# A minibinder at the surface of XerD

The starting design is a 76-residue, three-helix minibinder modelled against the tyrosine recombinase XerD. Helix 2 lies along the target, helix 3 adds contacts beside it, and helix 1 touches one edge. All structures and effects on binding come from computed assessments of the interface rather than from measurements.

Target sequence: MGFIAQFLEMLLAERALSKNSILSYKRDLFDFQNYLAKHKLSELNITTENIRDWIEYLASNDLQARSINRKISTIKSYYEFLISENHTAFNPVLNVDLPKYQNKLPEILSIAQIKSLLEHCSQDNSPEGIRLNAMIHLLYASGLRVSELVSLKLADILTNKTSKGEVRKIFSVLGKGNKERVIVINEQAVISIAKYLTIRGVFVNKAKPRNLIYLFPSSALAGYMTRQNFAILLKSAALYAGLNPEYISPHILRHSFASHLLEGGADLRVIQELLGHADISTTQIYTHLQTNHLKKALLRHPLNKN

Starting binder sequence: MRSRSDEEAIERGKEFVRRHREAMESGDPESIRYLIWSMLELDYIIEEFGPDGEVSADDFEEEIRFLRRVLARLRR

Predicted structure:
């Protein structure tokens, strides 16, 4: 009880830690203490075998391996704290074998799967097919968030403010926290968007002229295609392209973009800037970055090499 | 205020980062991949569950601080 409070205060040492972060650690520690009390164990005298018994108890109550591993990670940190404060000399969790679970990173689409998806989409000459093809090309070429993609304005991507302007290869988007970042797209994305602009008028709702400002207008309340509808259309296209739609999502496309850039040799800094990780990155000086570095990184993308 | 699905999403993000802390701290060449995946996963959860302010970066302060330390180490 007192030691848990001290541990949680140590986690707050910088006074920037949120209450929600503390509540997460609290739940795991509370569950641990309840187990100790129920089994008449002392937290200062607990053995590695007692921890193994706890893991078996959690598994027998149908807790998933990932939840068990999370609880064990929290307890490991707690005993590291107890050792650092000289309350005990032994970490009973140090050498515990965790229940097996998939340690792999989430699967992404291969370059071949991306090519198959794009090839399939290019064959659908309906207005809806042309729109979806442009959206997938743009998303995969840029690493845009899906929320940024669907709400993109004509003024953001065209050399003038009308659909008759030329598509920019380099433009800015306003991301989370009102922070801008530069987007660079490839020639195939430019071509696919240009083709879409010739039929964009089909999707303009004459009763809602405010949707005219969006690149992908729709009858939806916001005036542009919803993220959910785009995800549905993407899964449908993936199914007909011979891919498993359960492994296809706008998020997985974004992961695939980042992974393929890394495989092509892009610097971690460039990947961070393109993805717009402002909340995590401490570097925000993109106005001082040379556009040539971004162009070089994108030329290393496997689809641009071939 | 916060729905059960919002709480489950926060826990999923925290679990993802926790599960991969050792890999990110190891200094292996693969540490970069775990860093990128962790950053993208948190970013996705905040985007998907956060438009009304129910899930935000504040829910991941410890995880973000850790990821920043990993990022700084890898930039050296």
């Amino acid at each position: 009880m007192g030691f848990i409070a001290q541990f949680l205060e140590m986690l707050l040492a910088e006074r920037a830690l949120s209450k929600n972060s503390i509540l997460s650690y609290k739940r795991d520690l509370f569950d641990f203490q309840n187990y100790l009390a129920k089994h008449k164990l002392s937290e200062l005298n607990i053995t590695t075998e007692n921890i193994r018994d706890w893991i078996e108890y959690l598994a027998s109550n149908d807790l998933q391996a990932r939840s068990i591993n999370r609880k064990i990670s929290t307890i490991k940190s707690y005993y590291e704290f107890l050792i650092s404060e000289n309350h005990t000399a032994f970490n009973p969790v140090l050498n515990v074998d965790l229940p097996k679970y998939q340690n792999k990173l989430p699967e992404i689409l291969s370059i071949a799967q991306i090519k198959s998806l794009l090839e399939h989409c290019s064959q659908d000459n309906s207005p809806e097919g042309i729109r979806l093809n442009a959206m997938i090309h743009l998303l995969y070429a840029s690493g845009l968030r899906v929320s940024e993609l669907v709400s993109l304005k004509l003024a953001d991507i065209l050399t003038n403010k009308t659909s008759k302007g030329e598509v920019r290869k380099i433009f800015s988007v306003l991301g989370k926290g009102n922070k801008e970042r530069v987007i660079v797209i490839n020639e195939q994305a430019v071509i696919s968007i240009a083709k879409y602009l010739t039929i964009r008028g089909v999707f303009v709702n004459k009763a809602k002229p405010r949707n005219l400002i969006y690149l992908f207008p729709s009858s939806a309340l916001a005036g542009y295609m919803t993220r959910q509808n785009f995800a549905i259309l993407l899964k449908s296209a993936a199914l007909y392209a011979g891919l498993n739609p359960e492994y296809i999502s706008p998020h997985i496309l974004r992961h695939s973009f980042a992974s393929h850039l890394l495989e092509g040799g892009a610097d971690l800094r460039v990947i961070q800037e393109l993805l717009g990780h402002a909340d995590i990155s401490t570097t925000q000086i993109y106005t001082h970055l040379q556009t040539n570095h971004l162009k070089k990184a994108l030329l290393r993308h496997p689809l641009n090499k071939n | 205020m916060r729905s059960r699905s919002d709480e489950e999403a926060i826990e999923r993000g925290k679990e993802f980062v926790r599960r991969h802390r050792e890999a990110m701290e190891s200094g292996d060449p693969e540490s970069i991949r775990y860093l990128i995946w962790s950053m993208l996963e948190l970013d996705y959860i905040i985007e998907e569950f956060g438009p009304d302010g129910e899930v935000s970066a504040d829910d991941f302060e410890e995880e973000i601080r850790f990821l920043r330390r990993v990022l700084a180490r890898l930039r050296r």

Mutations always refer to the binder, and each candidate is made from, and compared with, the best design so far.

## Helix 2 and its neighbours

Candidate 1. Binder Leu40 rests against target His255, Leu275 and His277, and Ala57 against target Asp279. Does Leu40Ala + Ala57Asn strengthen the binder's hold?

Result: No, predicted binding gets far weaker, and the binder has no reliable placement. Shrinking the leucine may leave a cavity, though either mutation could be responsible.

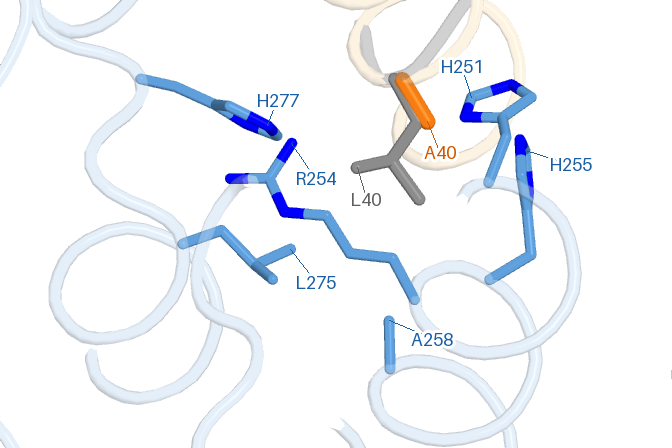
Leu40Ala is overlaid on the earlier pose near target His255, Leu275 and His277, with the old side chain gray, the new one orange and target residues blue. The close-ups each come from a single predicted structure, whose polar contacts are dashed; a bond that most other predictions lack is treated as absent in the text.

Candidate 2. Binder Phe60, in helix 3, has no lasting target contact. Does Phe60Ile sacrifice binding strength?

Result: Yes, much of the predicted strength is lost, and the pose becomes uncertain. Interface contacts do not explain this; the ring may support the binder's own fold.

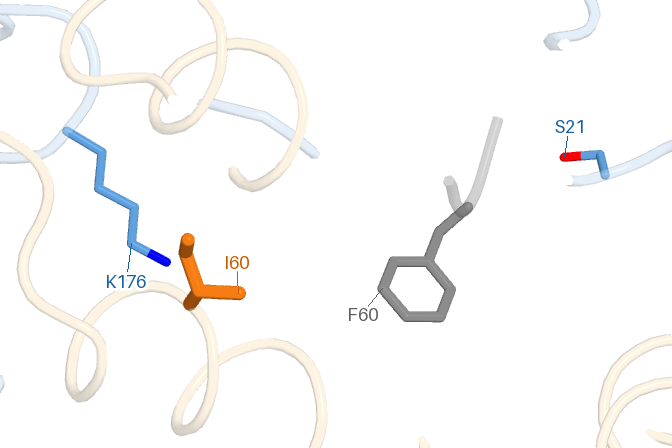
Phe60Ile is overlaid on the earlier pose, with target Ser21 and Lys176.

Candidate 3. Binder Arg18 in helix 1 and Asp58 and Glu61 in helix 3 lack consistent target partners. Is Arg18Leu + Asp58Thr + Glu61Lys an upgrade?

Result: No, it is predicted to be a sideways move. The pose shifts and binder Asp43 loses a backbone hydrogen bond with target Lys176. The new side chains find no partners either, which probably explains the tie.

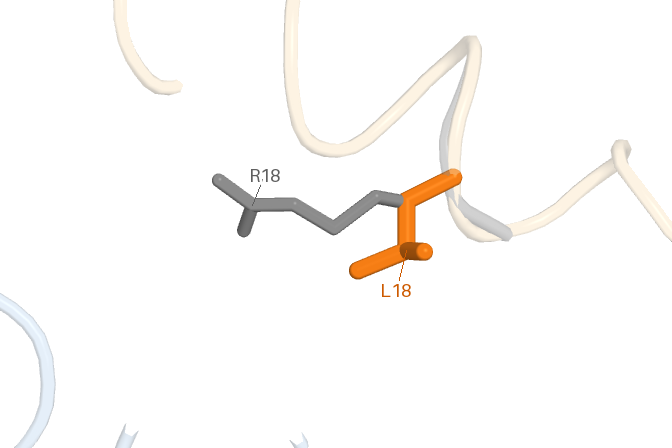
Arg18Leu is shown with the old binder overlaid on the new pose and no target residue nearby.

Candidate 4. Binder Arg33, in helix 2, leans on target Leu262. Is binding preserved, improved or reduced following Arg33Glu?

Result: Preserved, in the prediction. Glu33 meets target Leu105 instead, and binder Arg68 leaves target Thr282. Positive charge seems unnecessary at position 33.

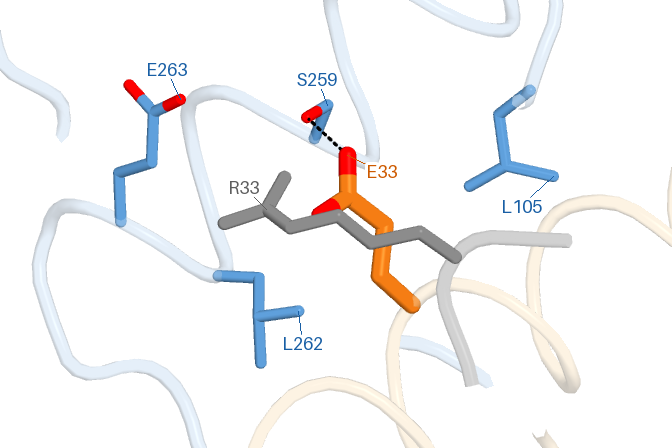
Arg33Glu is shown with target Leu105 and Leu262.

## Around target Leu268 and Ser147

Candidate 5. Binder Ile36, in helix 2, touches target Leu268 and Ile271. Arg75, in helix 3, hydrogen-bonds to target Thr283 but lies near the target's similarly charged Arg269. How does binding shift, if at all, with Ile36Leu + Arg75Met?

Result: Predicted binding shifts upward, and both mutations are carried forward. In an adjusted pose, Leu36 meets target Ala258 and Leu268, while Met75 lies against target Leu268 and Arg269. Some contacts lapse, including binder Met39 with target His277. Relief of charge repulsion and a better hydrophobic fit may both contribute.

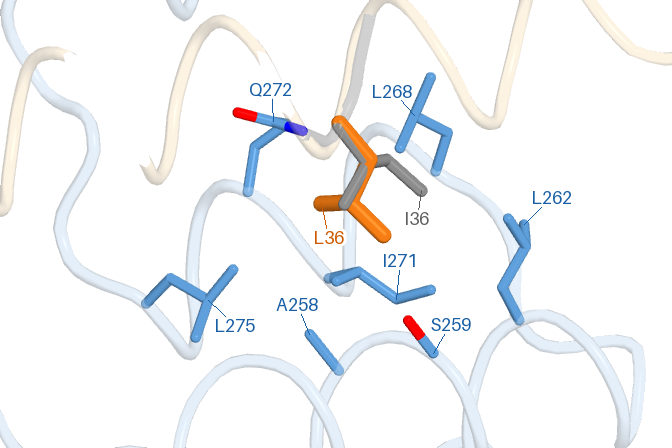
Ile36Leu is shown near target Ala258, Leu268 and Ile271, with the old binder overlaid on the new pose.

Candidate 6. Binder Glu47, in helix 2, touches target Arg145 and hydrogen-bonds to the side chain and backbone of target Ser147. Does Glu47Ala damage the interface?

Result: No, binding is expected to hold. Alanine only grazes target Arg145 and Arg227, while binder Met1 and Arg4 pick up contacts around target Ala16, Ser21 and Ser24. These may compensate, or the lost hydrogen bonds may be worth little.

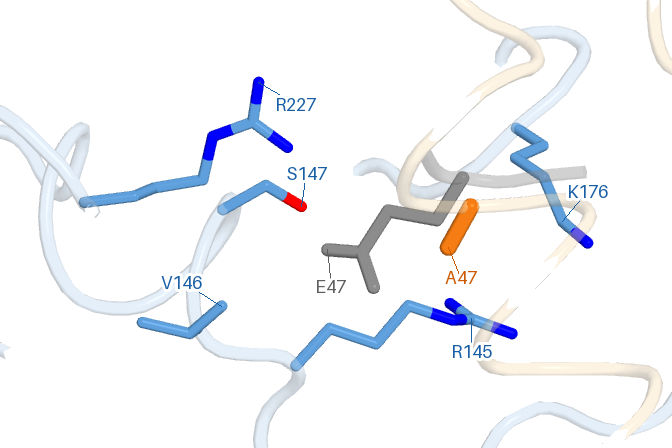
Glu47Ala is shown with target Arg145, Ser147 and Arg227.

## The polar surface and its margins

Candidate 7. Binder Arg4 has no regular partner, Tyr44 in helix 2 touches target His251, and Ile64 in helix 3 touches target Ile280. Does Arg4Leu + Tyr44Thr + Ile64Lys strengthen the hold?

Result: No, predicted binding stays roughly where it was. The pose moves, Leu4 remains free, Thr44 still reaches target His251, and Lys64 forms a salt bridge with target Asp279. Binder Asp43 and Glu48 gain hydrogen bonds to target His277 and His251, respectively. New polar contacts may offset lost packing.

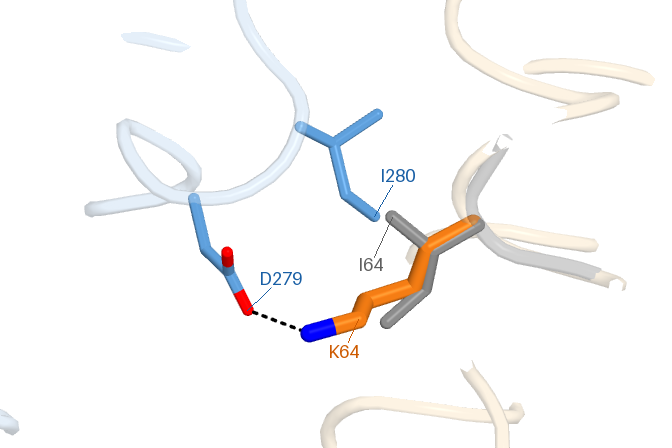
Ile64Lys is shown beside target Asp279 and Ile280, with the old binder overlaid on the new pose.

Candidate 8. Binder Arg33 now just brushes target Leu105 and Leu262, and the binder's terminal Arg76 has no stable contact. Does Arg33Leu + Arg76Glu sacrifice binding strength?

Result: Yes, predicted strength falls sharply, and no dependable pose emerges. The sparse original contacts do not account for this, and neither mutation is tested alone.

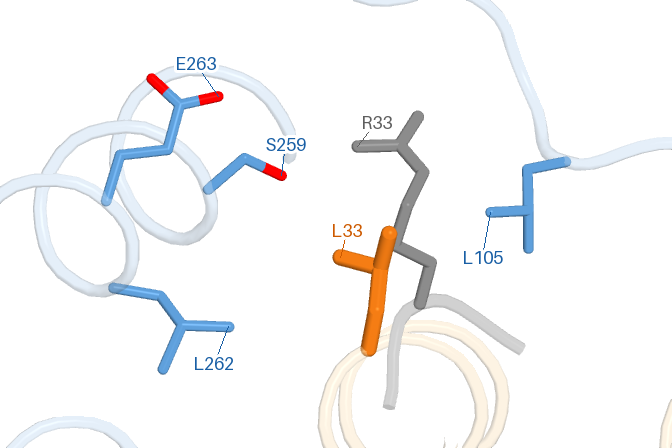
Arg33Leu is shown with target Leu105 and Leu262.

Candidate 9. Binder Glu48, in helix 2, forms a salt bridge with target Arg227. Is Glu48Ala an upgrade over the best design so far?

Result: No, the computed outcome is a sideways move. Alanine hardly reaches that arginine, suggesting the bridge adds little, as is common when water competes for the charges.

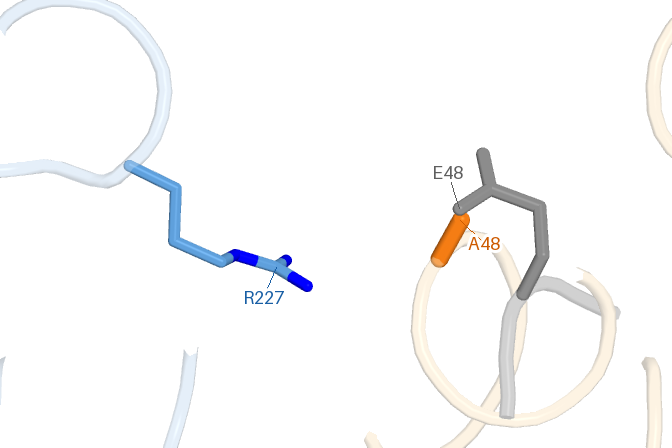
Glu48Ala is shown with target Arg227.

## The middle of helix 2 and adjoining helix 3

Candidate 10. Binder Asp43 forms salt bridges with target Arg145, Lys176 and Arg254 and touches target His277. Neighbouring Tyr44 meets target His251. Is binding preserved, improved or reduced following Asp43Tyr + Tyr44Thr?

Result: Greatly reduced, by prediction, with the binder's position unresolved. Tyr44Thr is tolerated within candidate 7, so suspicion falls on Asp43Tyr, which puts a bulky neutral ring where a small acid complemented clustered positive charges.

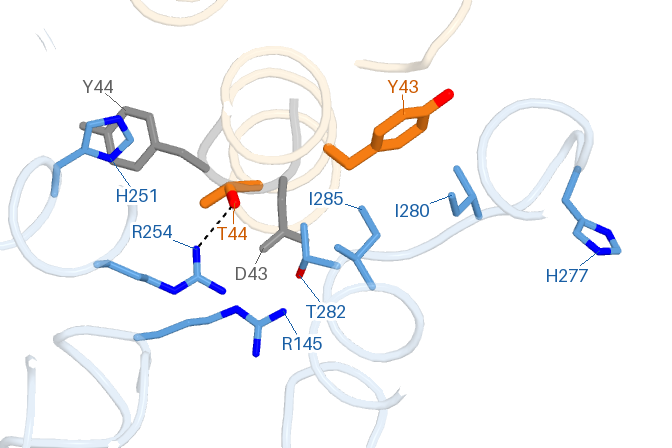
Asp43Tyr + Tyr44Thr is shown with target Arg145, His251, Arg254 and His277.

Candidate 11. Binder Leu36 contacts target Ala258 and Leu268, while Leu40 sits among target His255, Leu275 and His277. How does binding shift, if at all, with Leu36Glu + Leu40Lys?

Result: Modelled binding shifts steeply downward, leaving no trustworthy pose. Stripping water from charged groups to bury them on this largely nonpolar patch is probably costly.

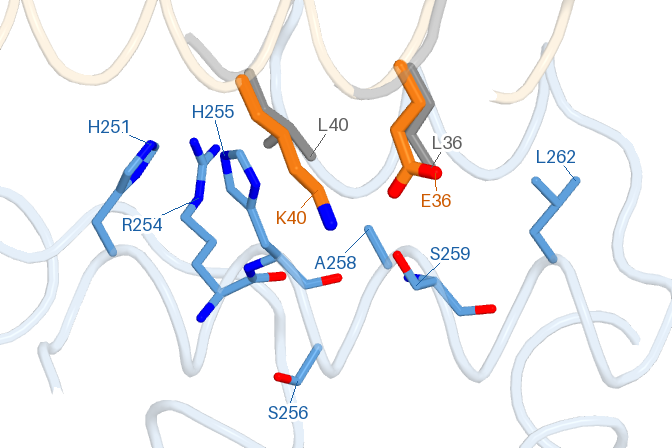
Leu36Glu + Leu40Lys is overlaid on the earlier pose near target His255, Ala258 and Leu262.

Candidate 12. Binder Leu71, in helix 3, touches target Leu268. Does Leu71Phe damage the interface?

Result: No, it is predicted to benefit binding and is carried forward. Phe71 keeps that contact and also reaches target Arg269 and Gln272. The broader ring probably covers surface that leucine leaves open.

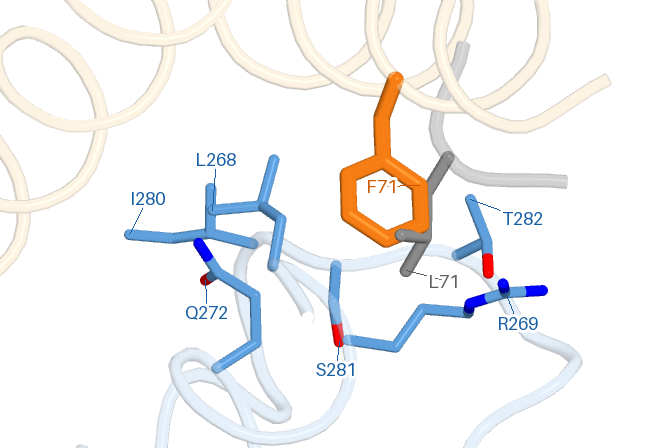
Leu71Phe is shown with target Leu268, Arg269 and Gln272.

Candidate 13. Binder Asp43 pairs with target Arg145 and Arg254, Glu48 pairs with target Arg227, and Ile64 touches target Ile280. Does Asp43Trp + Glu48Asn + Ile64Leu strengthen the hold?

Result: No, predicted binding gets much weaker, with no convincing placement. Positions 48 and 64 tolerate other substitutions, so replacing the acid with bulky tryptophan is the likeliest cause, though it is not isolated.

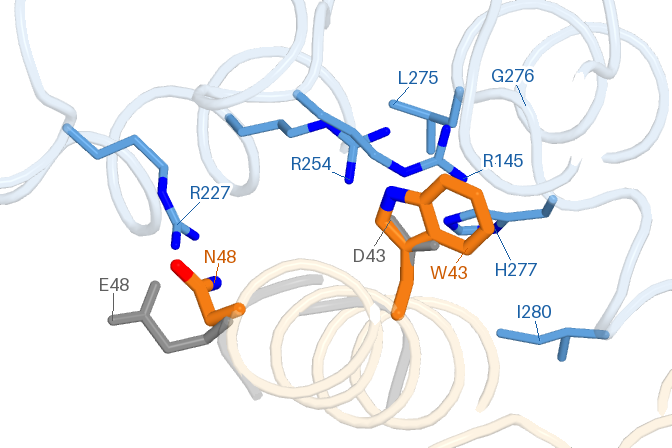
Asp43Trp + Glu48Asn is overlaid on the earlier pose near target Arg145, Arg227 and Arg254.

## The target loop around Pro106

Candidate 14. Binder Phe16, in helix 1, touches target Pro106. In helix 2, Ile32 meets target Leu262 and Leu268, and Trp37 spans target Leu105, Pro106, Ile108 and His255. Does Phe16Gln + Ile32Ala + Trp37Leu sacrifice binding strength?

Result: No, predicted strength improves, and all three mutations are kept. Ala32 retains only glancing contact and binder Tyr34 leaves target Leu105, but the binder resettles around target Glu107. Binder Gln16 and His20 hydrogen-bond to this glutamate, Arg19 forms a salt bridge with it, and Leu37 rests against it. This network may outweigh the lost aromatic packing, though no single mutation can be credited.

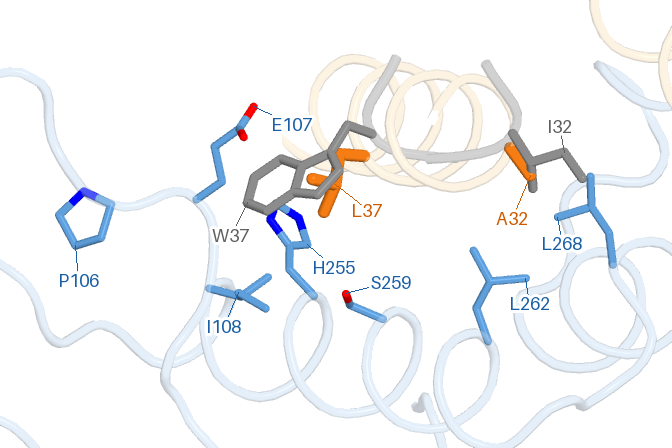
Ile32Ala + Trp37Leu is shown with target Pro106, Glu107, Leu262 and Leu268.

Candidate 15. Binder Arg19 pairs with target Glu107 but also lies near the target's positive Lys104. Is Arg19Leu an upgrade?

Result: No, predicted binding moves sideways. Leu19 disengages, and binder His20 and Leu37 also lose target Glu107. Reduced repulsion may compensate, as may new contacts from binder Met1 and Glu7 to target Leu17 and Tyr25.

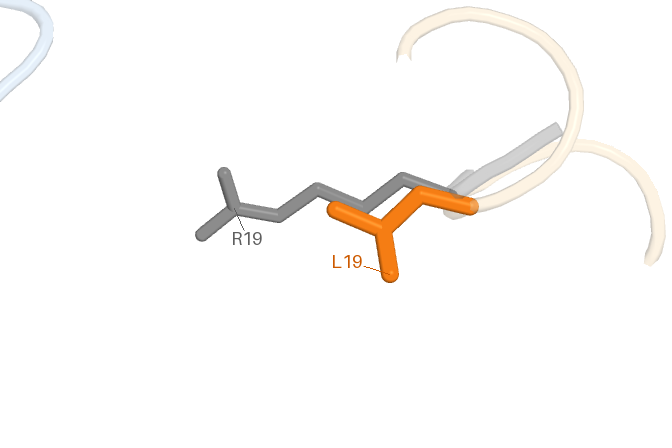
Arg19Leu is shown with the old binder overlaid on the new pose and no target residue nearby.

## The target's arginines and histidines

Candidate 16. Binder Glu48 still pairs with target Arg227. Is binding preserved, improved or reduced following Glu48Asp?

Result: Preserved, as modelled. The shorter acid keeps the salt bridge, while binder Arg68 loses its hydrogen bond to the backbone of target Ile280. With alanine also tolerated, position 48 appears permissive.

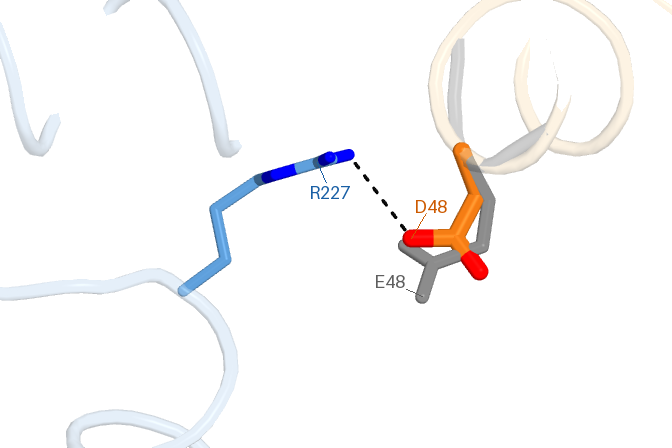
Glu48Asp is shown beside target Arg227, with the old binder overlaid on the new pose.

Candidate 17. Binder Leu40 sits against target His255, Leu275 and His277, Asp43 bridges target Arg145, Lys176 and Arg254, and Glu47 hydrogen-bonds to target Ser147. How does binding shift, if at all, with Leu40Asn + Asp43Asn + Glu47Tyr?

Result: Predicted binding shifts far downward. Hydrogen bonds form from Asn40 to target Arg254, His255 and His277, from Asn43 to target Arg145 and the Gly276 backbone, and from Tyr47 to the target's Asp279 backbone. They apparently cannot replace the lost salt bridges and hydrophobic packing, although each mutation's share is unknown.

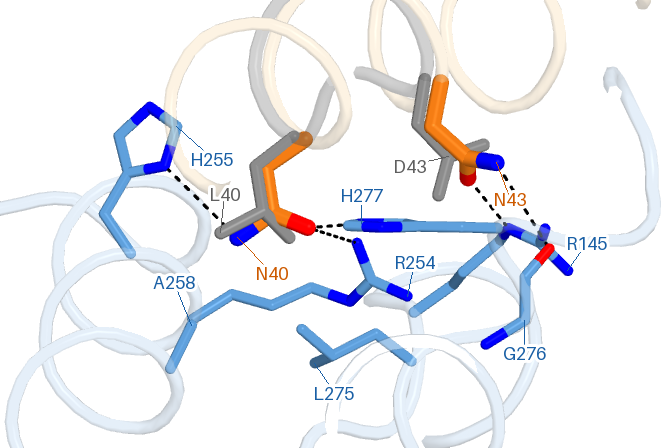
Leu40Asn + Asp43Asn is shown with target Arg145, Arg254, His255 and His277.

## The whole interface

The overall best is candidate 14, predicted to bind far better than the start, with a confidently modelled interface. It carries Phe16Gln + Ile32Ala + Ile36Leu + Trp37Leu + Leu71Phe + Arg75Met.

Final binder sequence: MRSRSDEEAIERGKEQVRRHREAMESGDPESARYLLLSMLELDYIIEEFGPDGEVSADDFEEEIRFLRRVFARLMR

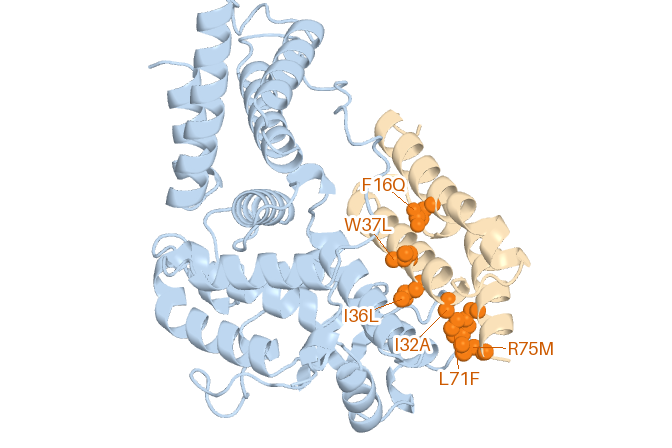
The final complex shows the target in pale blue and the binder in pale orange, with side chains that differ from the start as orange spheres.

The predictions favor a binder anchored through helix 2, with leucine at 40 against target His255, Leu275 and His277, and a small acid at 43 facing target Arg145, Lys176 and Arg254. Every candidate altering either position fares far worse, though always alongside other mutations.

Around target Leu268, they favor hydrophobic side chains: phenylalanine at binder position 71, the only gain isolated to one mutation, and leucine at 36 together with methionine at 75. Near target Glu107, they favor glutamine at binder position 16 and leucine at 37, introduced jointly with alanine at 32. Binder positions 47 and 48 each accept alanine despite their polar contacts.

The predictions argue against bulky or neutral replacements for binder Asp43, small or polar residues at 40, and charges at 36 and 40 together. They also favor keeping binder Phe60 and avoiding Arg33Leu + Arg76Glu, since a residue with little target contact is not necessarily free to change.